# Review of a minibinder for a bacterial polymerase beta nucleotidyltransferase domain-containing protein

Target sequence: MQQALTDIAKKHGIVLALKFGSSVTGQVHPGSDVDLAILLDRSHVTLHEHGELLQSLQPLFPDRELDLALINHADPLFLKKITDTCELLYGPPERLQALKLYAFKRYQDHRRFFEMEQEFAKRFLATARANR

Starting binder: SDEVKEKLDRIAEKAKEKFGIEFYEEMKKILEKLAKLIAKEAGKVDADKVLDLVEKKLDEVEPEEDPEYGPVPGFSEILLEALEDVAAELLNN

Predicted structure:
């Protein structure tokens, strides 16, 4: 598996391959999918490239359905879920740590919009009163 | 209004193109509420004009790019700073 994964990673430009979800947390049901998250060395992937990646990776999990997610441009909540529960299958551990920091920053940025209305309004109204 | 909604959509598209950020519907609602608050308290312009000024401030920002991970983190800080700059200009002038 490891040499085959290394060969696939070189072919497709994989930076990290992470296993996540129930297959990592031990909540496995008969017929459970394998959730695999992939960080590529590029920002954009066509549907064709995605299909080729899945086709290359599926044989590594012969008795289970592979559910493939691309980390590039993942929404902040999904990215946080991936990085919170993942097991590193391929790539340098320091790159996974960098991804976890990025995921945390994306999550905090997402949350800030839900907090922003009240905090901005307080500061703005205080400033408006001071200028009167 | 239709004009405010169109400007919110334009800002969201710019956020995606320039910062790689998906600008969620809840973020649009928050931005609209804050633009209306600024317009109301400043009393010089409507929310529509506030959004134009915010967009101009966003045009001036050159984000740090992280191509390996996609979207540039910290967009909420960039947007908040733009809102603060616009609010200060409208209250002081």
């Amino acid at each position: 598996m490891q040499q085959a994964l290394t060969d696939i990673a070189k072919k497709h430009g994989i930076v990290l391959a992470l296993k996540f979800g129930s297959s990592v947390t031990g909540q496995v049901h008969p017929g459970s999918d394998v959730d695999l998250a992939i960080l590529l060395d590029r920002s954009h992937v066509t549907l064709h490239e995605h299909g080729e990646l899945l086709q290359s990776l599926q044989p590594l999990f012969p008795d289970r359905e592979l559910d493939l997610a691309l980390i590039n441009h993942a929404d902040p909540l999904f990215l946080k879920k991936i990085t919170d529960t993942c097991e590193l299958l391929y790539g340098p551990p320091e790159r996974l740590q960098a991804l976890k920091l990025y995921a945390f920053k994306r999550y905090q940025d997402h949350r800030r919009f839900f907090e922003m209305e009240q905090e901005f309004a307080k500061r703005f109204l205080a400033t408006a009163r001071a200028n009167r | 209004s239709d004009e405010v909604k169109e400007k919110l959509d334009r800002i969201a598209e710019k956020a995606k193109e320039k910062f790689g950020i998906e600008f969620y519907e809840e973020m649009k609602k928050i931005l609209e509420k804050l633009a209306k608050l600024i317009a109301k308290e400043a009393g010089k312009v409507d929310a529509d004009k506030v959004l134009d000024l915010v967009e101009k401030k966003l045009d001036e920002v050159e984000p740090e790019e992280d191509p390996e991970y996609g979207p540039v983190p910290g967009f909420s800080e960039i947007l908040l700073e733009a809102l603060e700059d616009v609010a200060a200009e409208l209250l002081n002038n």

Every structure and outcome reported here came from computational prediction, not from measurement.

## 1. Leu80→Met

Once Leu80→Met was made in the binder's fourth helix, the predicted interaction with the target stayed about the same. Neither version settled into a reliable pose, so contacts offered no explanation. The starting sequence remained the working design.

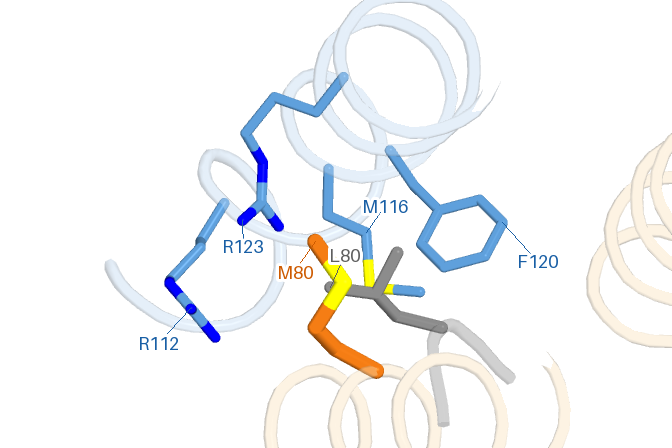
Leu80→Met near target Arg112, Met116, Phe120 and Arg123, with the old side chain gray, the new one orange and target residues blue. Only one of the repeated predictions is pictured each time, with dashes for its possible hydrogen bonds; the discussion ignores those that don't recur across predictions.

## 2. Glu68→Gln + Pro73→Glu + Ser76→Thr

Against the working design, the Glu68→Gln + Pro73→Glu + Ser76→Thr mutant won on predicted affinity. A defined pose emerged. Loop residue Gln68 lay against target Asp41 and hydrogen-bonded to Asn72, His73 and Arg95, while binder Glu73 only grazed target Arg106. Thr76, in the fourth helix, hydrogen-bonded to target Asp109 and nestled against Arg112, Phe113 and Met116. Losing a negative charge beside Asp41 may have helped, but no swap was isolated. All three were kept.

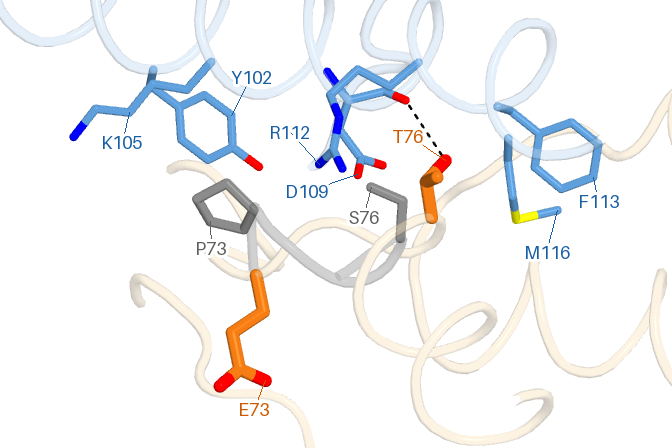
Ser76→Thr and Pro73→Glu with target Tyr102, Asp109, Arg112 and Phe113.

## 3. Pro71→Lys + Leu83→Val + Glu84→Asp

Predicted binding by the Pro71→Lys + Leu83→Val + Glu84→Asp mutant trailed far behind the working design's, and the pose became uncertain. The backbone of loop residue Pro71 had hydrogen-bonded to target Tyr102 and Arg106. In the fourth helix, Leu83 had covered target Met116 and Phe120, and Glu84 had paired with Arg123. A looser loop or shorter helical side chains could have been responsible.

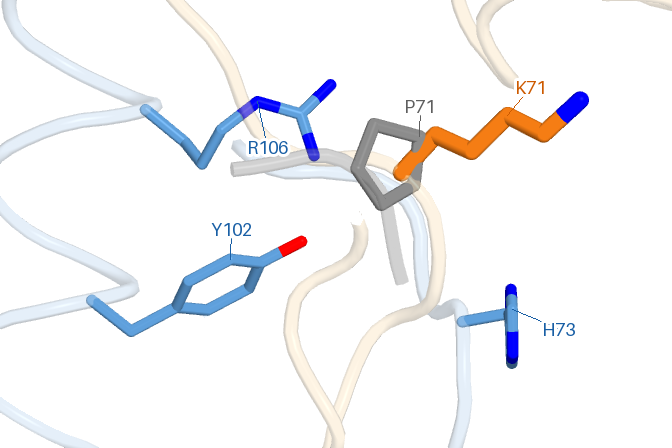
Pro71→Lys laid onto the earlier pose, with target His73, Tyr102 and Arg106.

## 4. Ile30→Val + Thr76→Tyr

When Ile30→Val + Thr76→Tyr was introduced, predicted binding declined. No dependable pose remained. Ile30, in the second helix, had rested on target Phe113, Phe114 and Glu117. Valine offered less surface there, and tyrosine may have been too bulky for Thr76's place beside target Asp109.

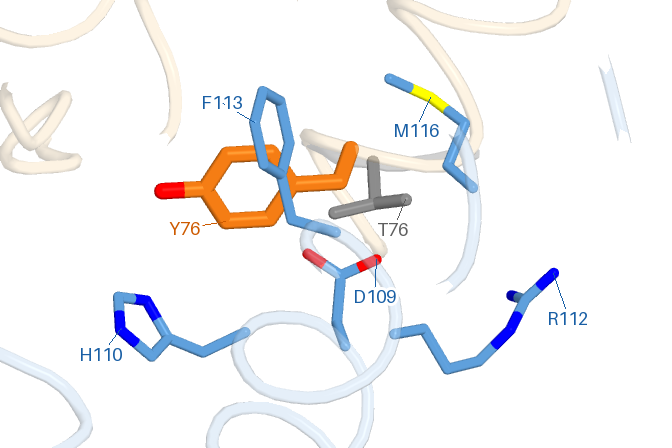
Thr76→Tyr laid onto the earlier pose, with target Asp109, Arg112, Phe113 and Met116.

## 5. Tyr69→Phe

With Tyr69→Phe, predicted binding improved greatly. The loop's ring kept its contacts with target Leu39, Ala98, Leu99 and Tyr102, and its backbone bonds to His73 and Tyr102. A hydrogen bond to target Arg95 gave way to packing, and binder Pro67 gained a backbone bond to target His73. This largely hydrophobic pocket apparently suited a ring with no hydroxyl to bury. The swap was carried forward.

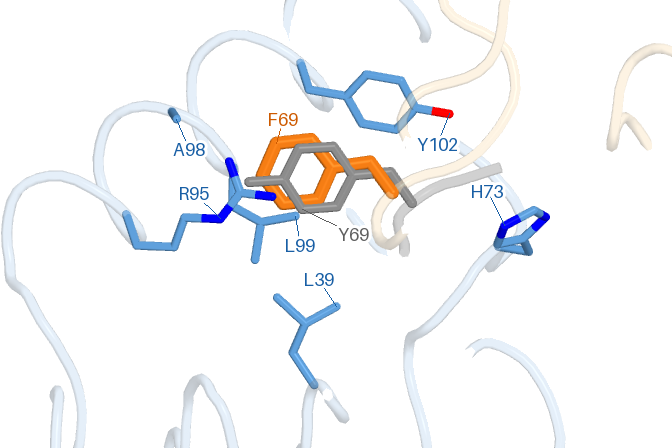
Tyr69→Phe among target Leu39, Arg95, Ala98, Leu99 and Tyr102.

## 6. Pro67→Leu + Phe69→Tyr + Leu83→Ile

Once Pro67→Leu + Phe69→Tyr + Leu83→Ile was made, the modelled interaction was severely undermined. The binder shifted, neither swapped loop residue held a steady contact, and Ile83 kept target Phe120 but lost Met116. Tyr69 had occupied the pocket earlier, so its return alone probably did not explain the displacement.

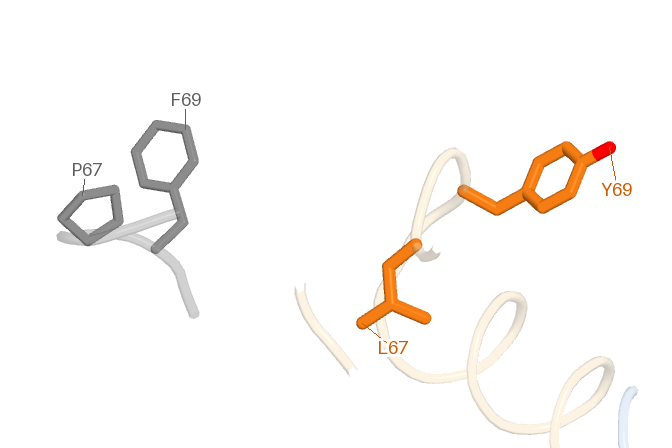
Phe69→Tyr and Pro67→Leu, with the old binder laid onto the new pose and no target residue close enough to draw.

## 7. Tyr24→Asp + Lys33→Arg

The Tyr24→Asp + Lys33→Arg mutant beat the working design on predicted affinity. Loop residue Asp24 gave up tyrosine's packing on target Leu77 and His110, while Arg33, in the second helix, preserved the salt bridge to target Glu117. Binder Pro67 added a backbone bond to target Ser43. Arginine's broader charged group may have helped, though the contacts did not clearly explain the gain. Both swaps were kept.

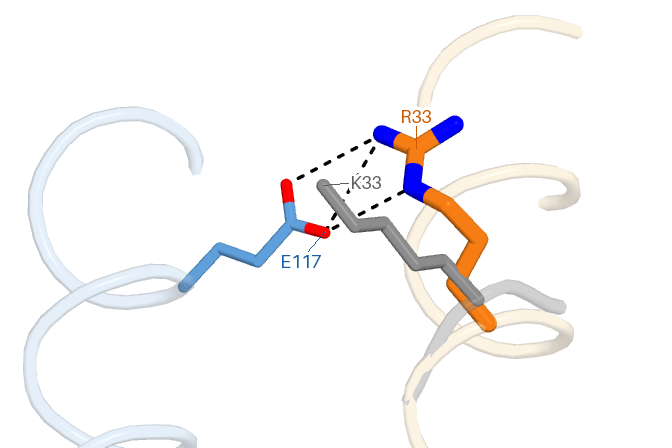
Lys33→Arg beside target Glu117.

## 8. Phe19→Gln + Gly74→Tyr + Phe75→Lys

Predicted binding by the Phe19→Gln + Gly74→Tyr + Phe75→Lys mutant fell far short of the working design's. No reliable pose was found. Binder Phe19 and Phe75 had made backbone bonds to target Arg106 and Asp109, respectively, and Gly74 had brushed Asp109. Replacing that glycine may have strained the loop, or losing the rings may have loosened the binder's fold.

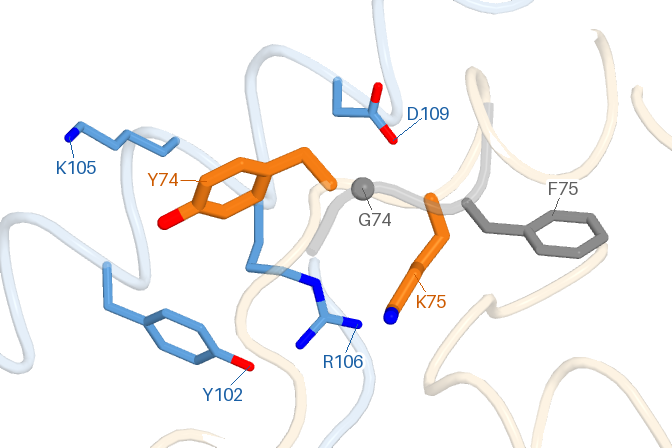
Gly74→Tyr and Phe75→Lys near target Tyr102, Lys105, Arg106 and Asp109.

## 9. Glu41→Leu + Glu84→Leu

When Glu41→Leu + Glu84→Leu entered the working design, predicted binding declined. The glutamates, in the second and fourth helices, had formed salt bridges with target Arg132 and Arg123, respectively. Both leucines touched target Phe124, but the pose shifted and binder Glu26 and Met27 left target Phe114. Hydrophobic contact seemed a poor substitute for the charge pairs.

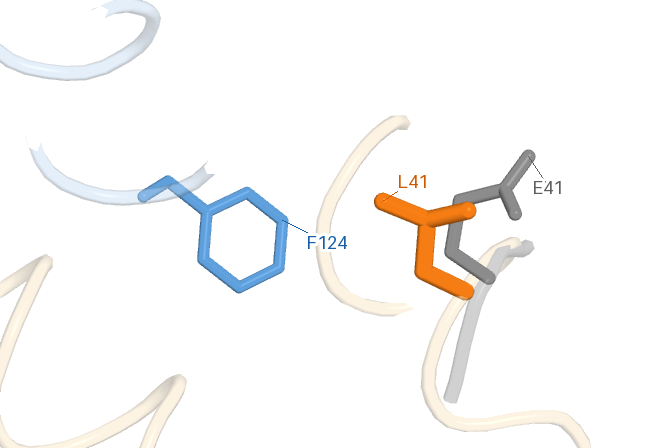
Glu41→Leu beside target Phe124, with the old binder laid onto the new pose.

## 10. Ile30→Gln

With Ile30→Gln, predicted binding deteriorated. Glutamine still reached target Phe113, Phe114 and Glu117, and even added a hydrogen bond to the Phe113 backbone. That bond probably did not repay the cost of burying a polar amide against aromatic rings.

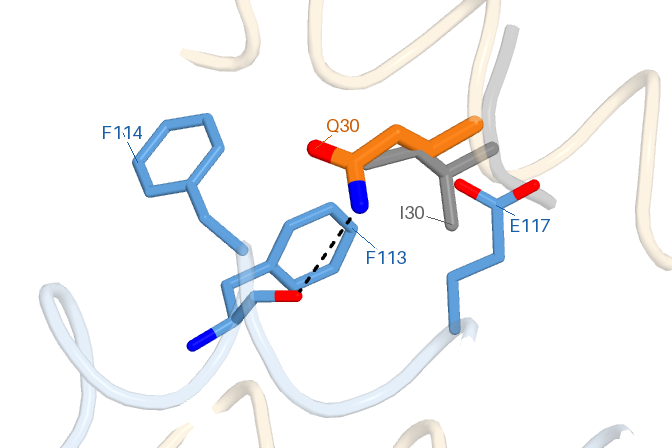
Ile30→Gln against target Phe113, Phe114 and Glu117.

## 11. Arg33→Tyr + Phe69→Trp

Once Arg33→Tyr + Phe69→Trp was made, the predicted interaction weakened sharply. Tyr33 leaned on target Glu117 but could not form a salt bridge, and Trp69 held no lasting contact in the shifted pose. The larger ring may not have fitted the pocket, although the lost charge could also have mattered.

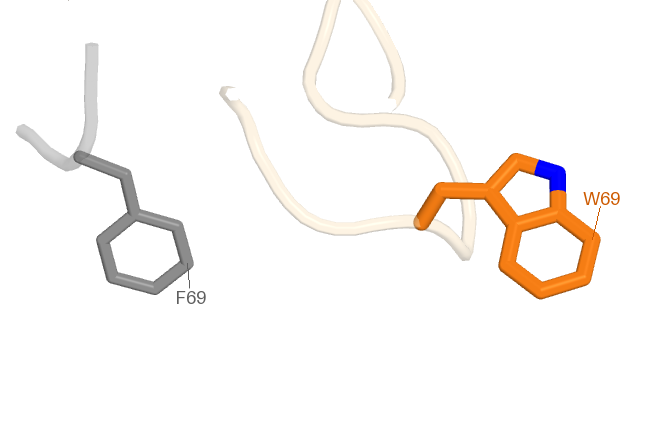
Phe69→Trp, with the old binder laid onto the new pose and no target residue within drawing range.

## 12. Phe19→Gly

The Phe19→Gly mutant roughly tied with the working design on predicted affinity. This first-helix position kept its backbone bond to target Arg106, though binder Pro67 lost its bond to target Ser43. The ring appeared dispensable, which cast suspicion on the other swaps in mutant 8. Phe19 stayed.

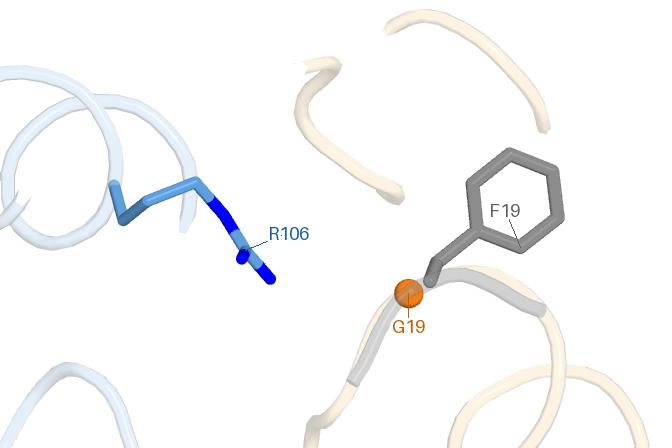
Phe19→Gly beside target Arg106.

## 13. Glu65→Tyr + Thr76→Lys + Leu80→Gln

Predicted binding by the Glu65→Tyr + Thr76→Lys + Leu80→Gln mutant trailed the working design's. Loop residue Tyr65 gained packing on target His73. Lys76, however, kept only the backbone bond among threonine's hydrogen bonds to target Asp109 and put a positive charge near Arg112, whose salt bridge with binder Glu77 disappeared. Gln80 lost target Phe120. Repulsion and reduced hydrophobic cover were both plausible causes.

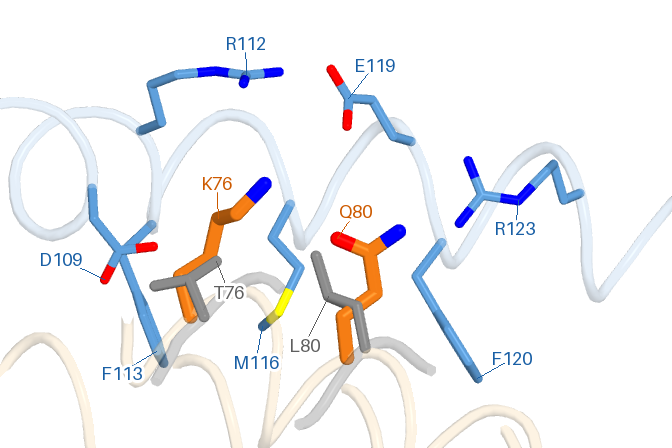
Thr76→Lys and Leu80→Gln with target Asp109, Arg112, Met116 and Phe120.

## 14. Phe23→Met + Glu65→Ile

When Phe23→Met + Glu65→Ile was introduced, predicted binding improved. Loop residue Met23 only skimmed target Phe113, where phenylalanine had packed, and binder Phe75 now met that ring. Ile65, like the glutamate, scarcely reached target His73. Repacking around Phe113 may have helped, but the contacts left the cause unclear. Both swaps were carried forward.

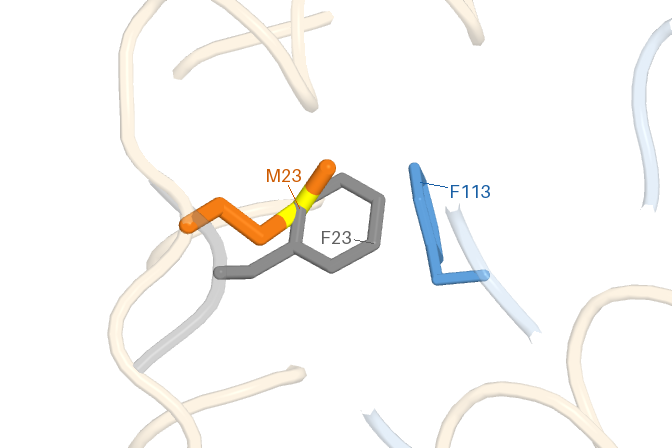
Phe23→Met beside target Phe113.

## 15. Met27→Asn

With Met27→Asn, predicted binding deteriorated sharply. From the second helix, methionine had spanned target His110, Phe113 and Phe114, whereas asparagine reached only Phe113. It was probably too short and polar for this aromatic patch.

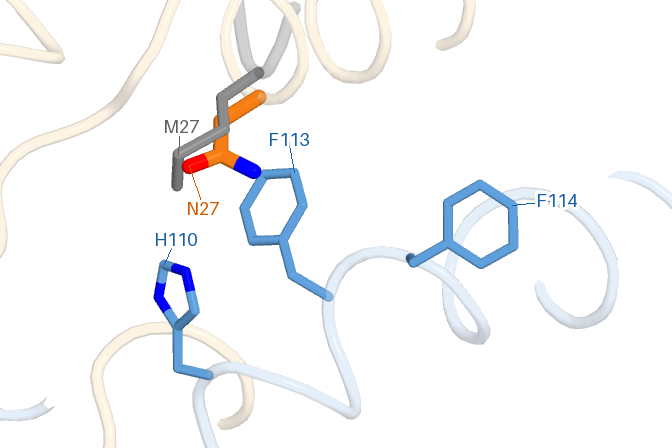
Met27→Asn with target His110, Phe113 and Phe114.

## 16. Phe69→Ile

Once Phe69→Ile was made, the modelled interaction was badly undermined. The pose moved, and position 69 lost both its pocket contacts and its backbone bonds to target His73 and Tyr102. Hydrophobicity alone seemed insufficient, since branched isoleucine lacks the ring's flat shape and reach.

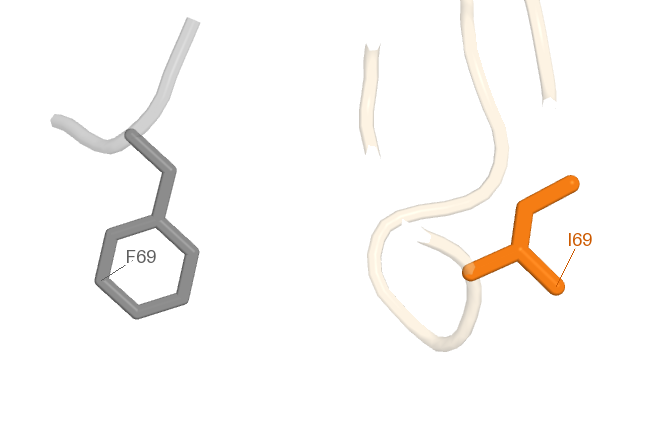
Phe69→Ile, with the old binder laid onto the new pose and no target residue near enough to show.

## 17. Met27→Leu + Leu79→Val

Against the working design, the Met27→Leu + Leu79→Val mutant lost heavily on predicted affinity. Leu27 retained methionine's target partners, while Val79, in the fourth helix, traded target Phe113 for Met116. Poorer packing around Phe113 was possible, but these modest contact changes did not account for so large a loss.

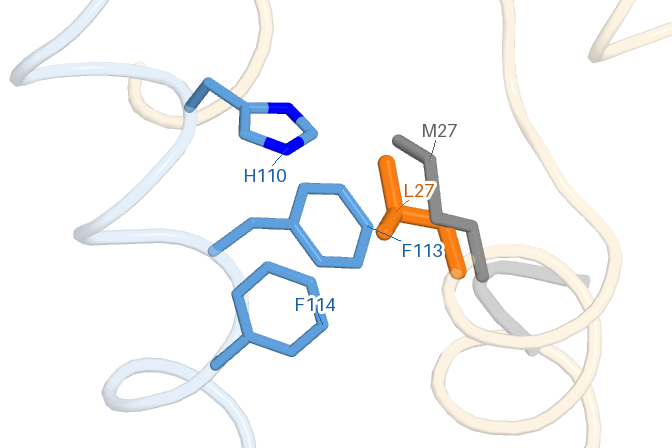
Met27→Leu with target His110, Phe113 and Phe114.

## 18. Ile30→Asn

Predicted binding by the Ile30→Asn mutant lagged far behind the working design's. Asparagine kept target Phe113 but lost Phe114 and Glu117. Together with the milder loss for glutamine, this suggested that the position needed both reach and nonpolar character.

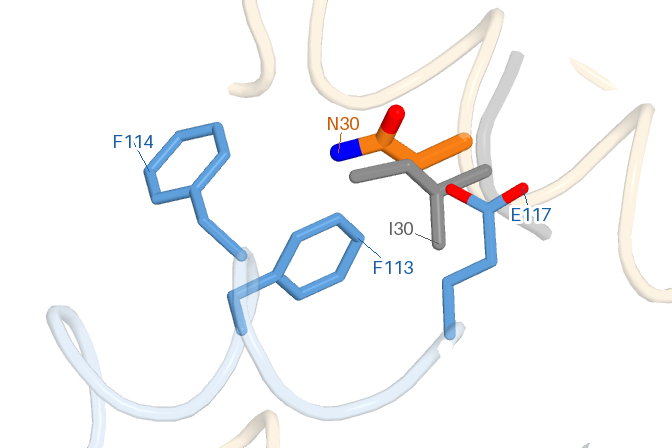
Ile30→Asn with target Phe113, Phe114 and Glu117.

## The final design and what the target wants

Mutant 14, which also carried the swaps from mutants 2, 5 and 7, was the best overall. It had a confidently modelled interface and was predicted to bind far better than the start.

Final binder: SDEVKEKLDRIAEKAKEKFGIEMDEEMKKILERLAKLIAKEAGKVDADKVLDLVEKKLDEVEPEIDPQFGPVEGFTEILLEALEDVAAELLNN

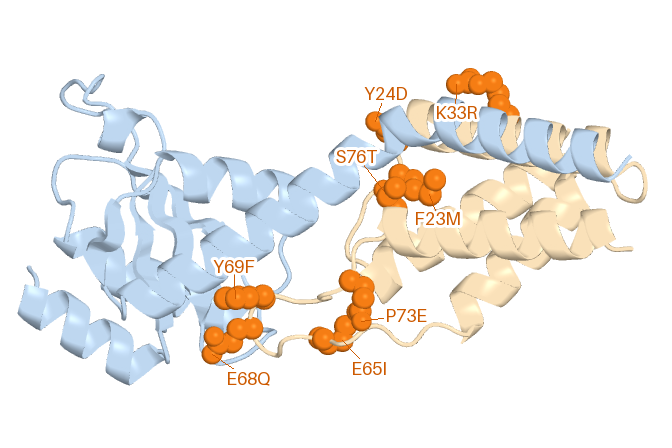
The final complex, with the target pale blue, the binder pale orange and side chains that differ from the start as orange spheres.

The predictions favored a loop anchor with phenylalanine at binder position 69, seated among target Leu39, Arg95, Ala98, Leu99 and Tyr102. Tyrosine and isoleucine each did worse there, as did a mutant containing tryptophan. Binder Pro67, Gln68 and Pro71 supplied the surrounding backbone hydrogen bonds.

They also favored hydrophobic cover along the target's helical face. Binder Met27, Ile30, Phe75 and Leu79 gathered around target Phe113 and Phe114, while Leu34, Leu37, Ile38, Leu80, Leu83, Ala87 and Leu91 continued the cover across target Phe120 and Phe124. Polar swaps at 27 and 30 gave the clearest warnings, and the ring at 19 seemed optional.

On evidence from combined swaps only, the predictions favored a small hydroxyl-bearing residue at binder position 76 beside target Asp109, a positive charge at 33 facing target Glu117, and glutamates at 41 and 84 facing target Arg132 and Arg123. The changes to avoid were bulk or positive charge at 76, loss of those salt bridges, and short or polar side chains against the target's aromatic rings.